# A nanobody against a DUF4157 domain-containing protein

The starting design is a 126-residue nanobody that lays its CDR3 loop across the target, a DUF4157 domain-containing protein from Gammaproteobacteria. All structures and binding effects here are computed, and only experiments could confirm them.

Target: MKDLNSYLHLVVLWAKKHHDLIQEQGAELNEEGMEMARSVGVAEPERIRIMLVDEIPFQEDPVVYSLAKSVGMLSGQVSGITFGHSIYIVKACQSARLYSHEFRHVHQYEVLGSIGAFMDVYLEQVMTFGYHQAPLEKDARQFEAGP

Starting nanobody: QVQLVESGGGLVQAGGSLRLSCAASGRISRNTVMGWYRQAPGKQRELVAAIRGDGRTNYGDFVKGRFTISRGNAKNTVYLQMNSLSVEDTAVYYCAAFIPLITDVDIGDAAYYSYWGQGTQVTVSS

Co-folded model of the target and the binder:
């Protein structure tokens, strides 16, 4: 089985690539979006950029795709993913629940300080507990806006 | 949570008029976008009209000035006044809504709409 450290470098490179693309092309939050982001702990909501996509581009990188599949991330539809202050949202899956979930990940990135620091923690958690039981994912679910 | 209830559908002769209403309840903000879509059997759901919180509107191309969307501020209600109806207007009409969280959304794109009513039938007889 491949070593976690060999995956970390590649996942961080992929995450930074998409972070930068979303920062360049993504939309800003409006006042309602800023309020929601603050409500889940985001300190700098003005930095958030959101790119609406038909699907999240996991298959672009075979190593990232294989890792996401192996930890159970791809067993259902992946509706959003966060890289620092950059977020992909699948257009057809938009909801208050989804946005609040991803904004909580932005807060987690702010606390941990960098994409690299976040991924170091996150990958260890998903490899140890699986995707659904990873503490960072459980934290984000606690802060979801309800129906 | 936004719940949408349509009313005002029914049978009307070609050339006639109908007024549809949609009452929204639950979490509504002044930024809430509301609109009407329609779907005839075997066809894709298509935009009829949409209205932003600030009153700006979008209409589907087939409307050609025959329909008017309006909004009752105090009651979170939107109306669709439909004039000069033809048999091609026969469809189920759905009220739809979403609360935008990002700037520069296209309110004519159905994918943004998170909340949908159950629909009201409009049938235009020749």
């Amino acid at each position: 089985m491949k070593d976690l450290n060999s995956y970390l470098h590649l996942v961080v490179l992929w995450a930074k690539k998409h972070h930068d693309l979303i920062q360049e092309q993504g939309a800003e939050l409006n006042e309602e979006g800023m309020e929601m982001a603050r409500s889940v702990g985001v300190a700098e909501p003005e930095r958030i950029r959101i790119m609406l996509v038909d699907e999240i581009p996991f298959q672009e990188d075979p190593v990232v795709y294989s890792l996401a599949k192996s930890v159970g991330m791809l067993s259902g539809q992946v509706s959003g993913i966060t890289f620092g202050h950059s977020i992909y949202i699948v257009k057809a899956c938009q909801s208050a629940r989804l946005y609040s979930h991803e904004f909580r990940h932005v807060h987690q990135y702010e606390v941990l300080g960098s994409i690299g620091a976040f991924m170091d923690v996150y990958l260890e958690q998903v490899m140890t507990f699986g995707y659904h039981q990873a503490p960072l994912e459980k934290d984000a679910r606690q802060f979801e806006a309800g129906p | 949570q936004v719940q949408l209830v349509e009313s005002g559908g029914g049978l009307v002769q070609a050339g006639g008029s109908l007024r549809l209403s949609c009452a929204a309840s639950g979490r509504i903000s002044r930024n809430t976008v509301m609109g009407w879509y329609r779907q005839a059997p075997g066809k894709q759901r298509e935009l009829v009209a949409a209205i932003r919180g600030d009153g700006r509107t979008n209409y589907g191309d087939f409307v050609k000035g025959r329909f008017t969307i309006s909004r009752g501020n105090a009651k979170n209600t939107v109306y669709l006044q439909m004039n000069s109806l033809s048999v091609e207007d026969t469809a189920v009409y759905y009220c739809a809504a979403f609360i935008p969280l990002i700037t520069d959304v296209d309110i004519g794109d159905a994918a943004y709409y998170s909340y949908w009513g159950q629909g009201t039938q409009v049938t235009v007889s020749s």

Numbering runs sequentially along each chain, without an antibody scheme. Binder L101 and T103 form backbone-to-backbone hydrogen bonds with target N30 and E28. Binder L101 also nestles against target E32, G33, M36 and Y99, while binder I102 rests on target A27, I50 and L52. Further along, binder D109 forms a salt bridge with target K91, and binder Y112 leans on target L52. CDR1 reaches target E32.

## The central stretch of CDR3 and the CDR1 edge

Problem: For the binder mutation I102Q, which way, if any, does predicted binding move?

Solution: Predicted binding deteriorates. Glutamine still touches target A27 and I50 and adds a hydrogen bond to target Y99, but it loses target L52. That bond probably fails to repay the cost of putting a polar amide on a nonpolar patch. The starting design remains the baseline, the best design so far and the parent of each new candidate.

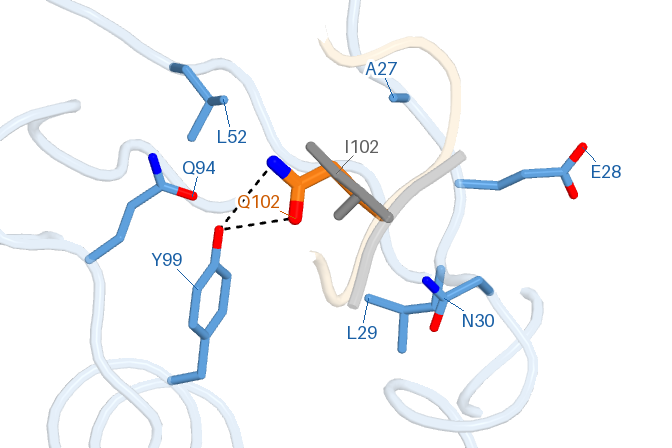
I102Q is shown near target A27, L52 and Y99, with the old side chain gray, the new one orange and the target residues blue. Here and below, any dashes link polar atoms that lie close in one sampled model; a bond that most other predictions lack is treated as absent in the text.

Problem: Our budget covers only candidates predicted to improve binding. Does R27H qualify?

Solution: It doesn't; predicted binding is essentially flat. Neither arginine nor histidine makes lasting contact with the target from this CDR1 position, which likely explains the indifference. R27 stays.

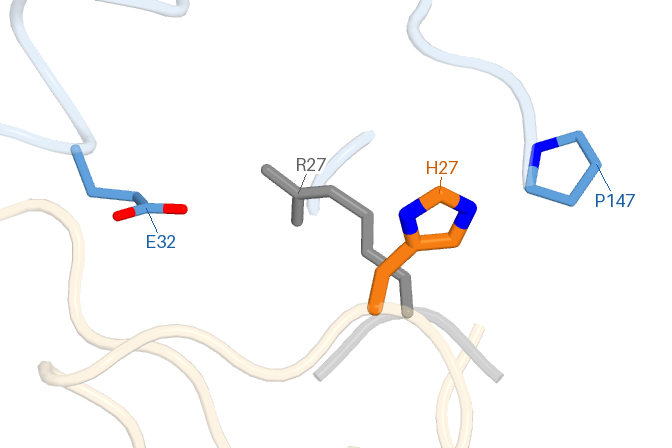
R27H is shown with target E32 and P147.

Problem: May I ask whether L101Y with T103F reduces the binder's predicted hold?

Solution: Yes, the predicted hold is greatly reduced, and neither mutation is kept. The original residues pair with the backbone of target N30 and E28, but this candidate cannot be placed reliably, so its contacts are unknown. Tyrosine may be too bulky for the leucine's niche, though the two mutations are not separated here.

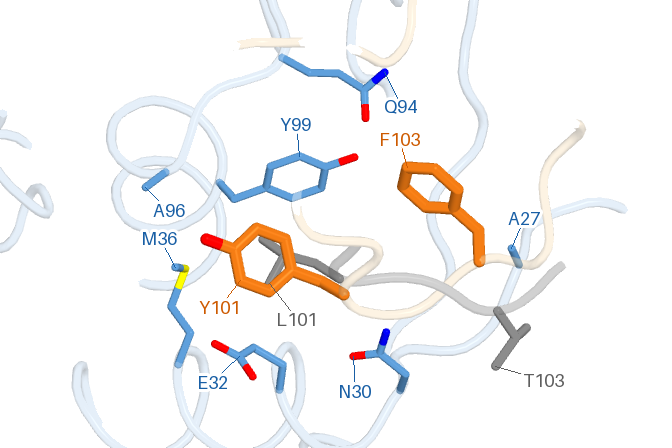
L101Y and T103F are laid onto the earlier design's pose, near target N30, E32, M36 and Y99.

Problem: Suppose we drop T103K with A111D from the panel. Would we miss a better predicted binder?

Solution: Yes, keep it; it is predicted to bind better and becomes the baseline. Binder K103 preserves the backbone bond to target E28, lies along target E28, L29 and N30, and adds a salt bridge to that glutamate. Binder D111 touches target A92 as well as K91, which alanine already reaches. The new charge pair is an appealing explanation, but the gain belongs to both mutations together.

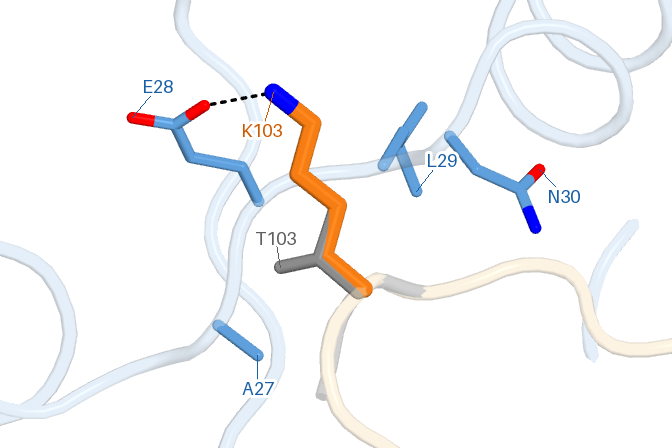
T103K is shown beside target E28, L29 and N30.

Problem: In which direction, if any, do K103F, D109E and D111Y together shift predicted binding?

Solution: There is no clear predicted shift, so the baseline stands. Phenylalanine keeps the backbone bond and the packing along target E28 to N30, without the salt bridge. Binder E109 lets go of target K91, while binder Y111 touches that lysine but not target A92. Binder I102 trades target L52 for E28 and L29. Either the lost salt bridges matter little or other changes compensate.

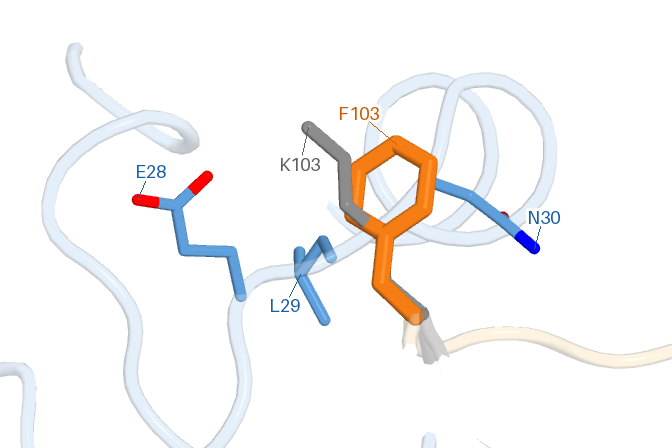
K103F is shown against target E28, L29 and N30.

## The flanks of CDR3 and their neighbours

Problem: If only a predicted improvement earns a place, does I99Y qualify?

Solution: It doesn't; computed binding goes down, and I99 stays. Isoleucine rests against target E32, whereas tyrosine only grazes it. Binder Y112 also loses its packing against target Q94, and binder D111 ends up near the likewise negative target D54. The large ring seems to fit poorly and unsettle the loop.

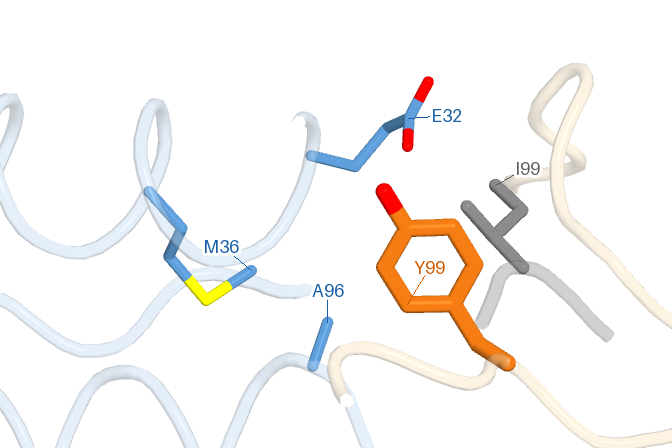
I99Y is shown with target E32, M36 and A96.

Problem: Do N31S, P100L and I102V together loosen the modelled hold?

Solution: No, the modelled hold becomes firmer, and all three enter the baseline. Binder S31 rests against target E32, where asparagine makes a hydrogen bond. Binder L100 keeps the backbone bond to target N30, and binder V102 keeps target A27 and I50 while giving up L52.

Elsewhere, binder I99 moves from target E32 to Q94, S95 and A96. The hydrogen bond from binder S29 to target E32 disappears, as does the salt bridge from binder D109 to target K91. The loop may be settling into a better seat, but no single mutation can claim the credit.

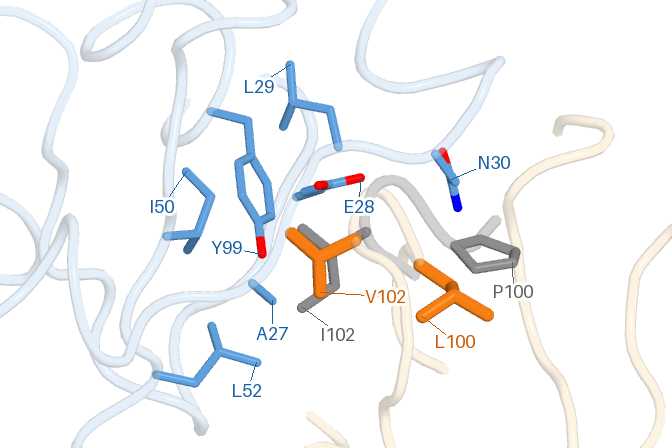
I102V and P100L are shown near target A27, N30, I50 and L52.

Problem: Would leaving out the candidate with L100V, D111R and Y113L cost us a better predicted binder?

Solution: No, drop it; predicted binding declines sharply. Binder V100 retains the backbone bond to target N30. Arginine at 111 swaps one like-charge neighbour, target D54, for another, target K91. Binder L113 loses tyrosine's faint touch on target A92, and binder S114 comes away from target C93. Repulsion and looser packing plausibly both contribute.

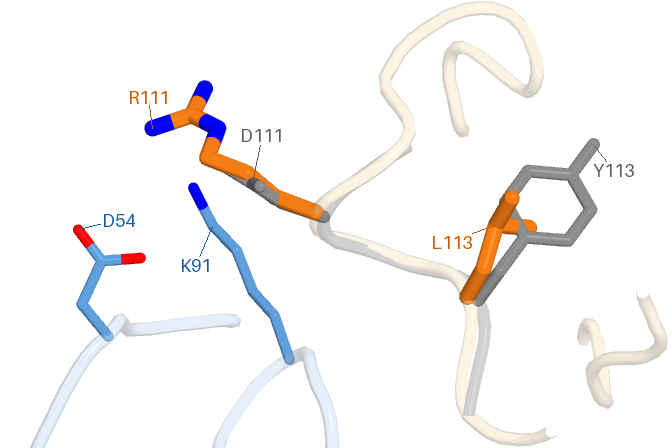
D111R and Y113L are shown with target D54 and K91.

Problem: For I99V, K103T and D111A combined, does computed binding rise, fall or stay put?

Solution: Computed binding stays about level, and the baseline is unchanged. Of isoleucine's packing partners, target Q94, S95, A96 and Y99, valine keeps only S95, but it gains a backbone bond to Q94. Threonine replaces the salt bridge to target E28 with a hydrogen bond to its backbone. Alanine removes the charge near target D54, and binder L101 gains contact with target F103. Gains and losses may cancel.

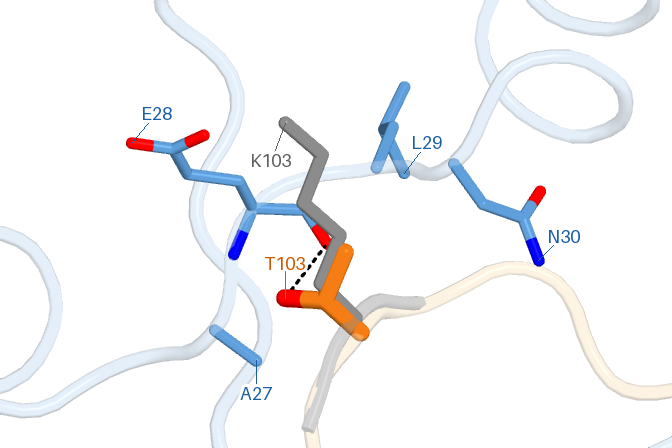
K103T is shown beside target A27, E28, L29 and N30.

Problem: With funds only for predicted improvements, do we take S31D, Y112K and Y115R as a set?

Solution: We don't; predicted binding goes down. Binder D31 brings a negative charge up against target E32. Binder K112 keeps the backbone bond to target Q94 but loses the ring's packing on target L52 and K91. Binder R115 gains a hydrogen bond to the backbone of target A92, while binder S114 loses target C93. Repulsion and lost packing probably outweigh the new bond.

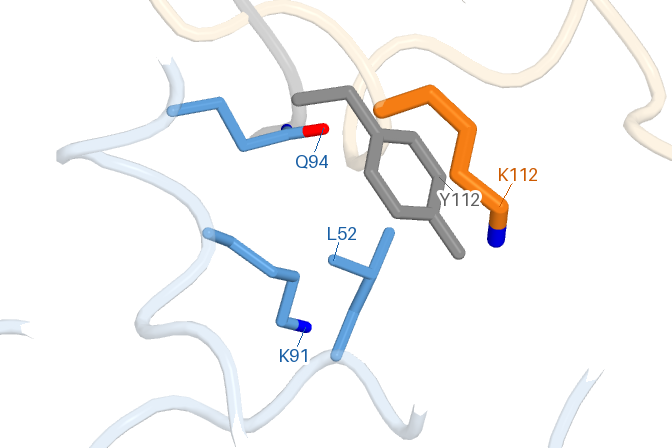
Y112K is shown with target L52, K91 and Q94.

Problem: Might I ask whether D111A alone weakens the expected hold?

Solution: No, the expected hold is about the same, and D111 stays. Alanine removes the like-charge pairing with target D54 and only brushes target K91 and A92. Aspartate therefore seems to offer little net benefit or cost in this baseline.

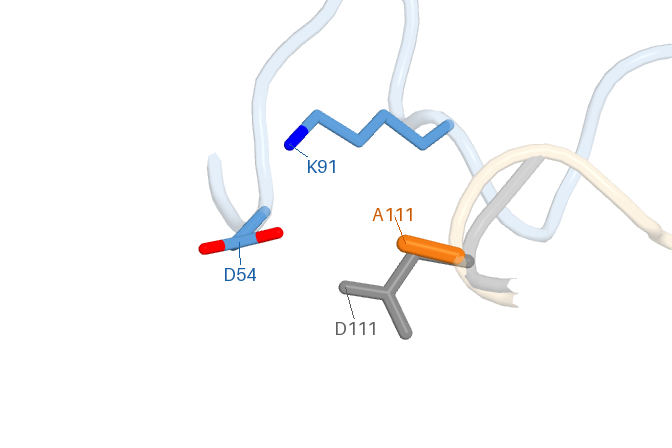
D111A is shown with target D54 and K91.

## CDR3 along the target's E28 to N30 loop

Problem: Say we strike the candidate with V102D, Y112D and Y113M from the panel. Are we missing a better predicted binder?

Solution: No, let it go; predicted binding falls steeply. In the baseline, binder V102 covers target A27 and I50, binder Y112 covers target L52 and K91, and binder Y113 skims target A92. The candidate has no dependable placement to compare. A reasonable inference is that aspartates, which are costly to strip of water, suit these largely nonpolar contacts badly.

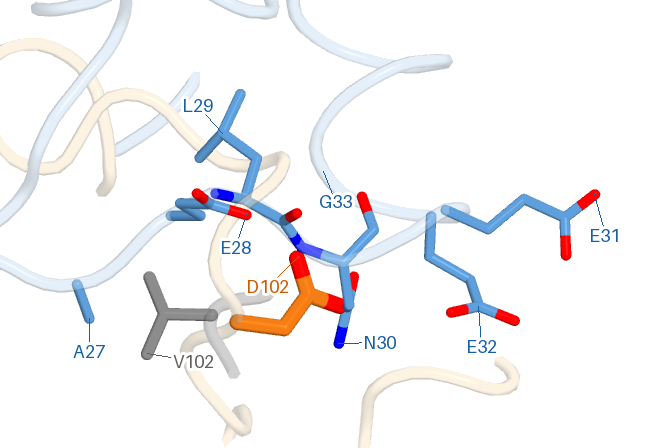
V102D is laid onto the earlier design's pose, beside target A27 through G33.

Problem: Which way, if any, does predicted binding go with L101G, K103R and D111I?

Solution: Predicted binding deteriorates greatly, and the baseline stands. No trustworthy bound arrangement emerges, so we cannot tell whether arginine still pairs with target E28 or where isoleucine sits. Glycine removes the side chain that meets target G33, M36 and Y99 and makes the backbone more flexible. It is the natural suspect, although it is never tested alone.

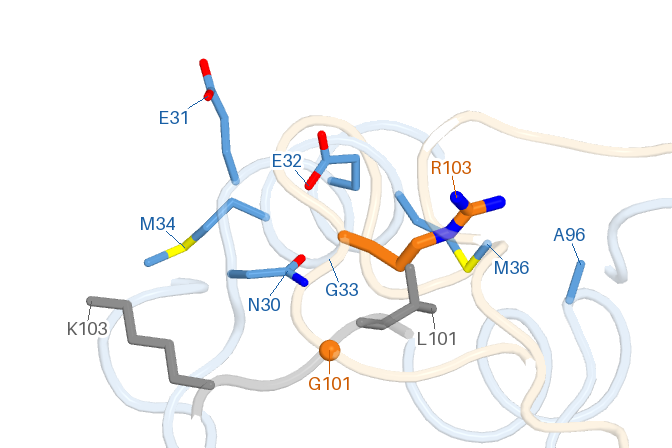
L101G and K103R are laid onto the earlier design's pose, near target N30, E32, G33 and M36.

Problem: Does the combination F98Q, L100Q and K103E qualify for a budget reserved for predicted gains?

Solution: It doesn't; modelled binding drops, and the candidate is set aside. Binder position 98 still just reaches target Q94, and positions 100 and 103 keep their backbone bonds. Glutamate, however, loses lysine's salt bridge and its packing on target E28 and L29. Binder V102 leaves target A27, and binder Y112 leaves target L52 and K91, although binder D109 regains its bridge to that lysine. An acid beside target E28 may disturb the loop, but the glutamines could contribute too.

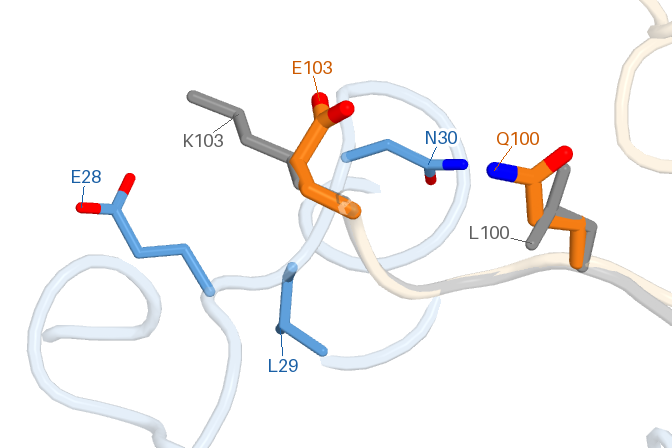
K103E and L100Q are shown with target E28, L29 and N30.

## The surface around target E32 and A96

Problem: Does I99P reduce how well the binder is predicted to hold on?

Solution: No, the predicted hold becomes firmer, and P99 joins the baseline. Proline keeps target Q94, S95 and Y99 and loses A96, so the contacts alone do not explain the gain. Its ring restricts the backbone and may steady CDR3 in the bound shape.

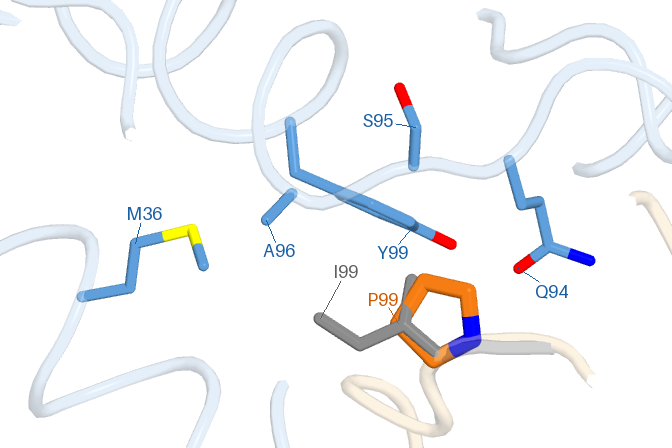
I99P is shown near target Q94, S95, A96 and Y99.

Problem: If we omit the candidate with I28L, S29P and N58L, do we pass over a better predicted binder?

Solution: Yes, keep it; computed binding improves, and all three are carried forward. Binder S29 scarcely meets target E32, whereas P29 sits against target A96. Neighbouring binder R30 now packs against target E32, bonds to it through the backbone and forms a salt bridge with target E35. Binder positions 28, in CDR1, and 58, in CDR2, make no stable target contact before or after. A reshaped CDR1 is a plausible cause, though no mutation is isolated.

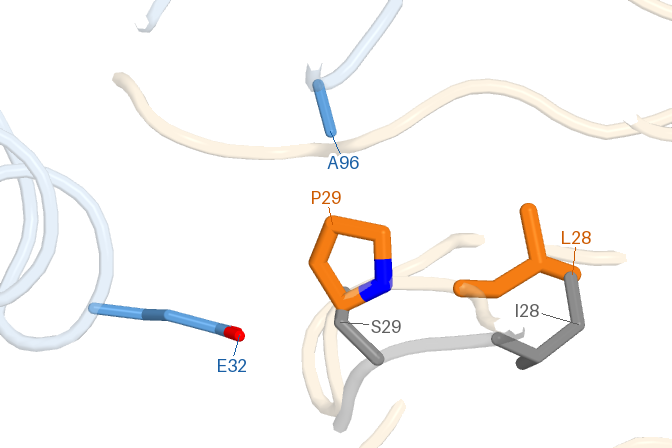
S29P and I28L are shown with target E32 and A96.

## The whole interface

This candidate is the best overall and is predicted to bind far better than the start. It carries I28L, S29P, N31S, N58L, I99P, P100L, I102V, T103K and A111D.

Final nanobody: QVQLVESGGGLVQAGGSLRLSCAASGRLPRSTVMGWYRQAPGKQRELVAAIRGDGRTLYGDFVKGRFTISRGNAKNTVYLQMNSLSVEDTAVYYCAAFPLLVKDVDIGDADYYSYWGQGTQVTVSS

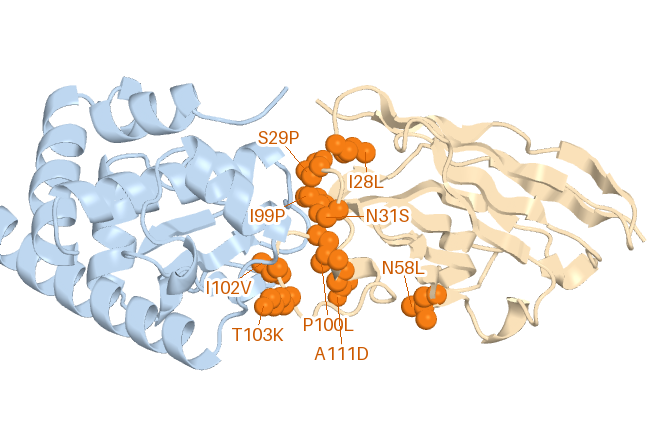
The final complex is shown with the target pale blue, the binder pale orange and the side chains that differ from the start as orange spheres.

What does this target want from a binder? The predictions favor a CDR3 whose positions 100, 101 and 103 bond through their backbones to target N30 and E28. They favor leucine at 101, against target M36 and Y99, and a branched nonpolar residue such as valine at 102, against target A27 and I50. Lysine at 103 complements target E28, though threonine and phenylalanine are tolerated in the combinations tried.

On the flanks, the predictions favor compact proline at binder 99 and tyrosine at 112 over target L52 and K91, with binder S114 against target A92 to Q94. Binder 111 accepts aspartate or alanine. In CDR1, the favored arrangement has P29, R30 and S31 meeting target A96, E35 and E32.

They disfavor tyrosine at binder 99 and glutamine at 102. With less certainty, since these mutations come in groups, they also warn against glycine or tyrosine at 101, charged residues at 102 and 112, and like charges facing target E28, E32 or K91.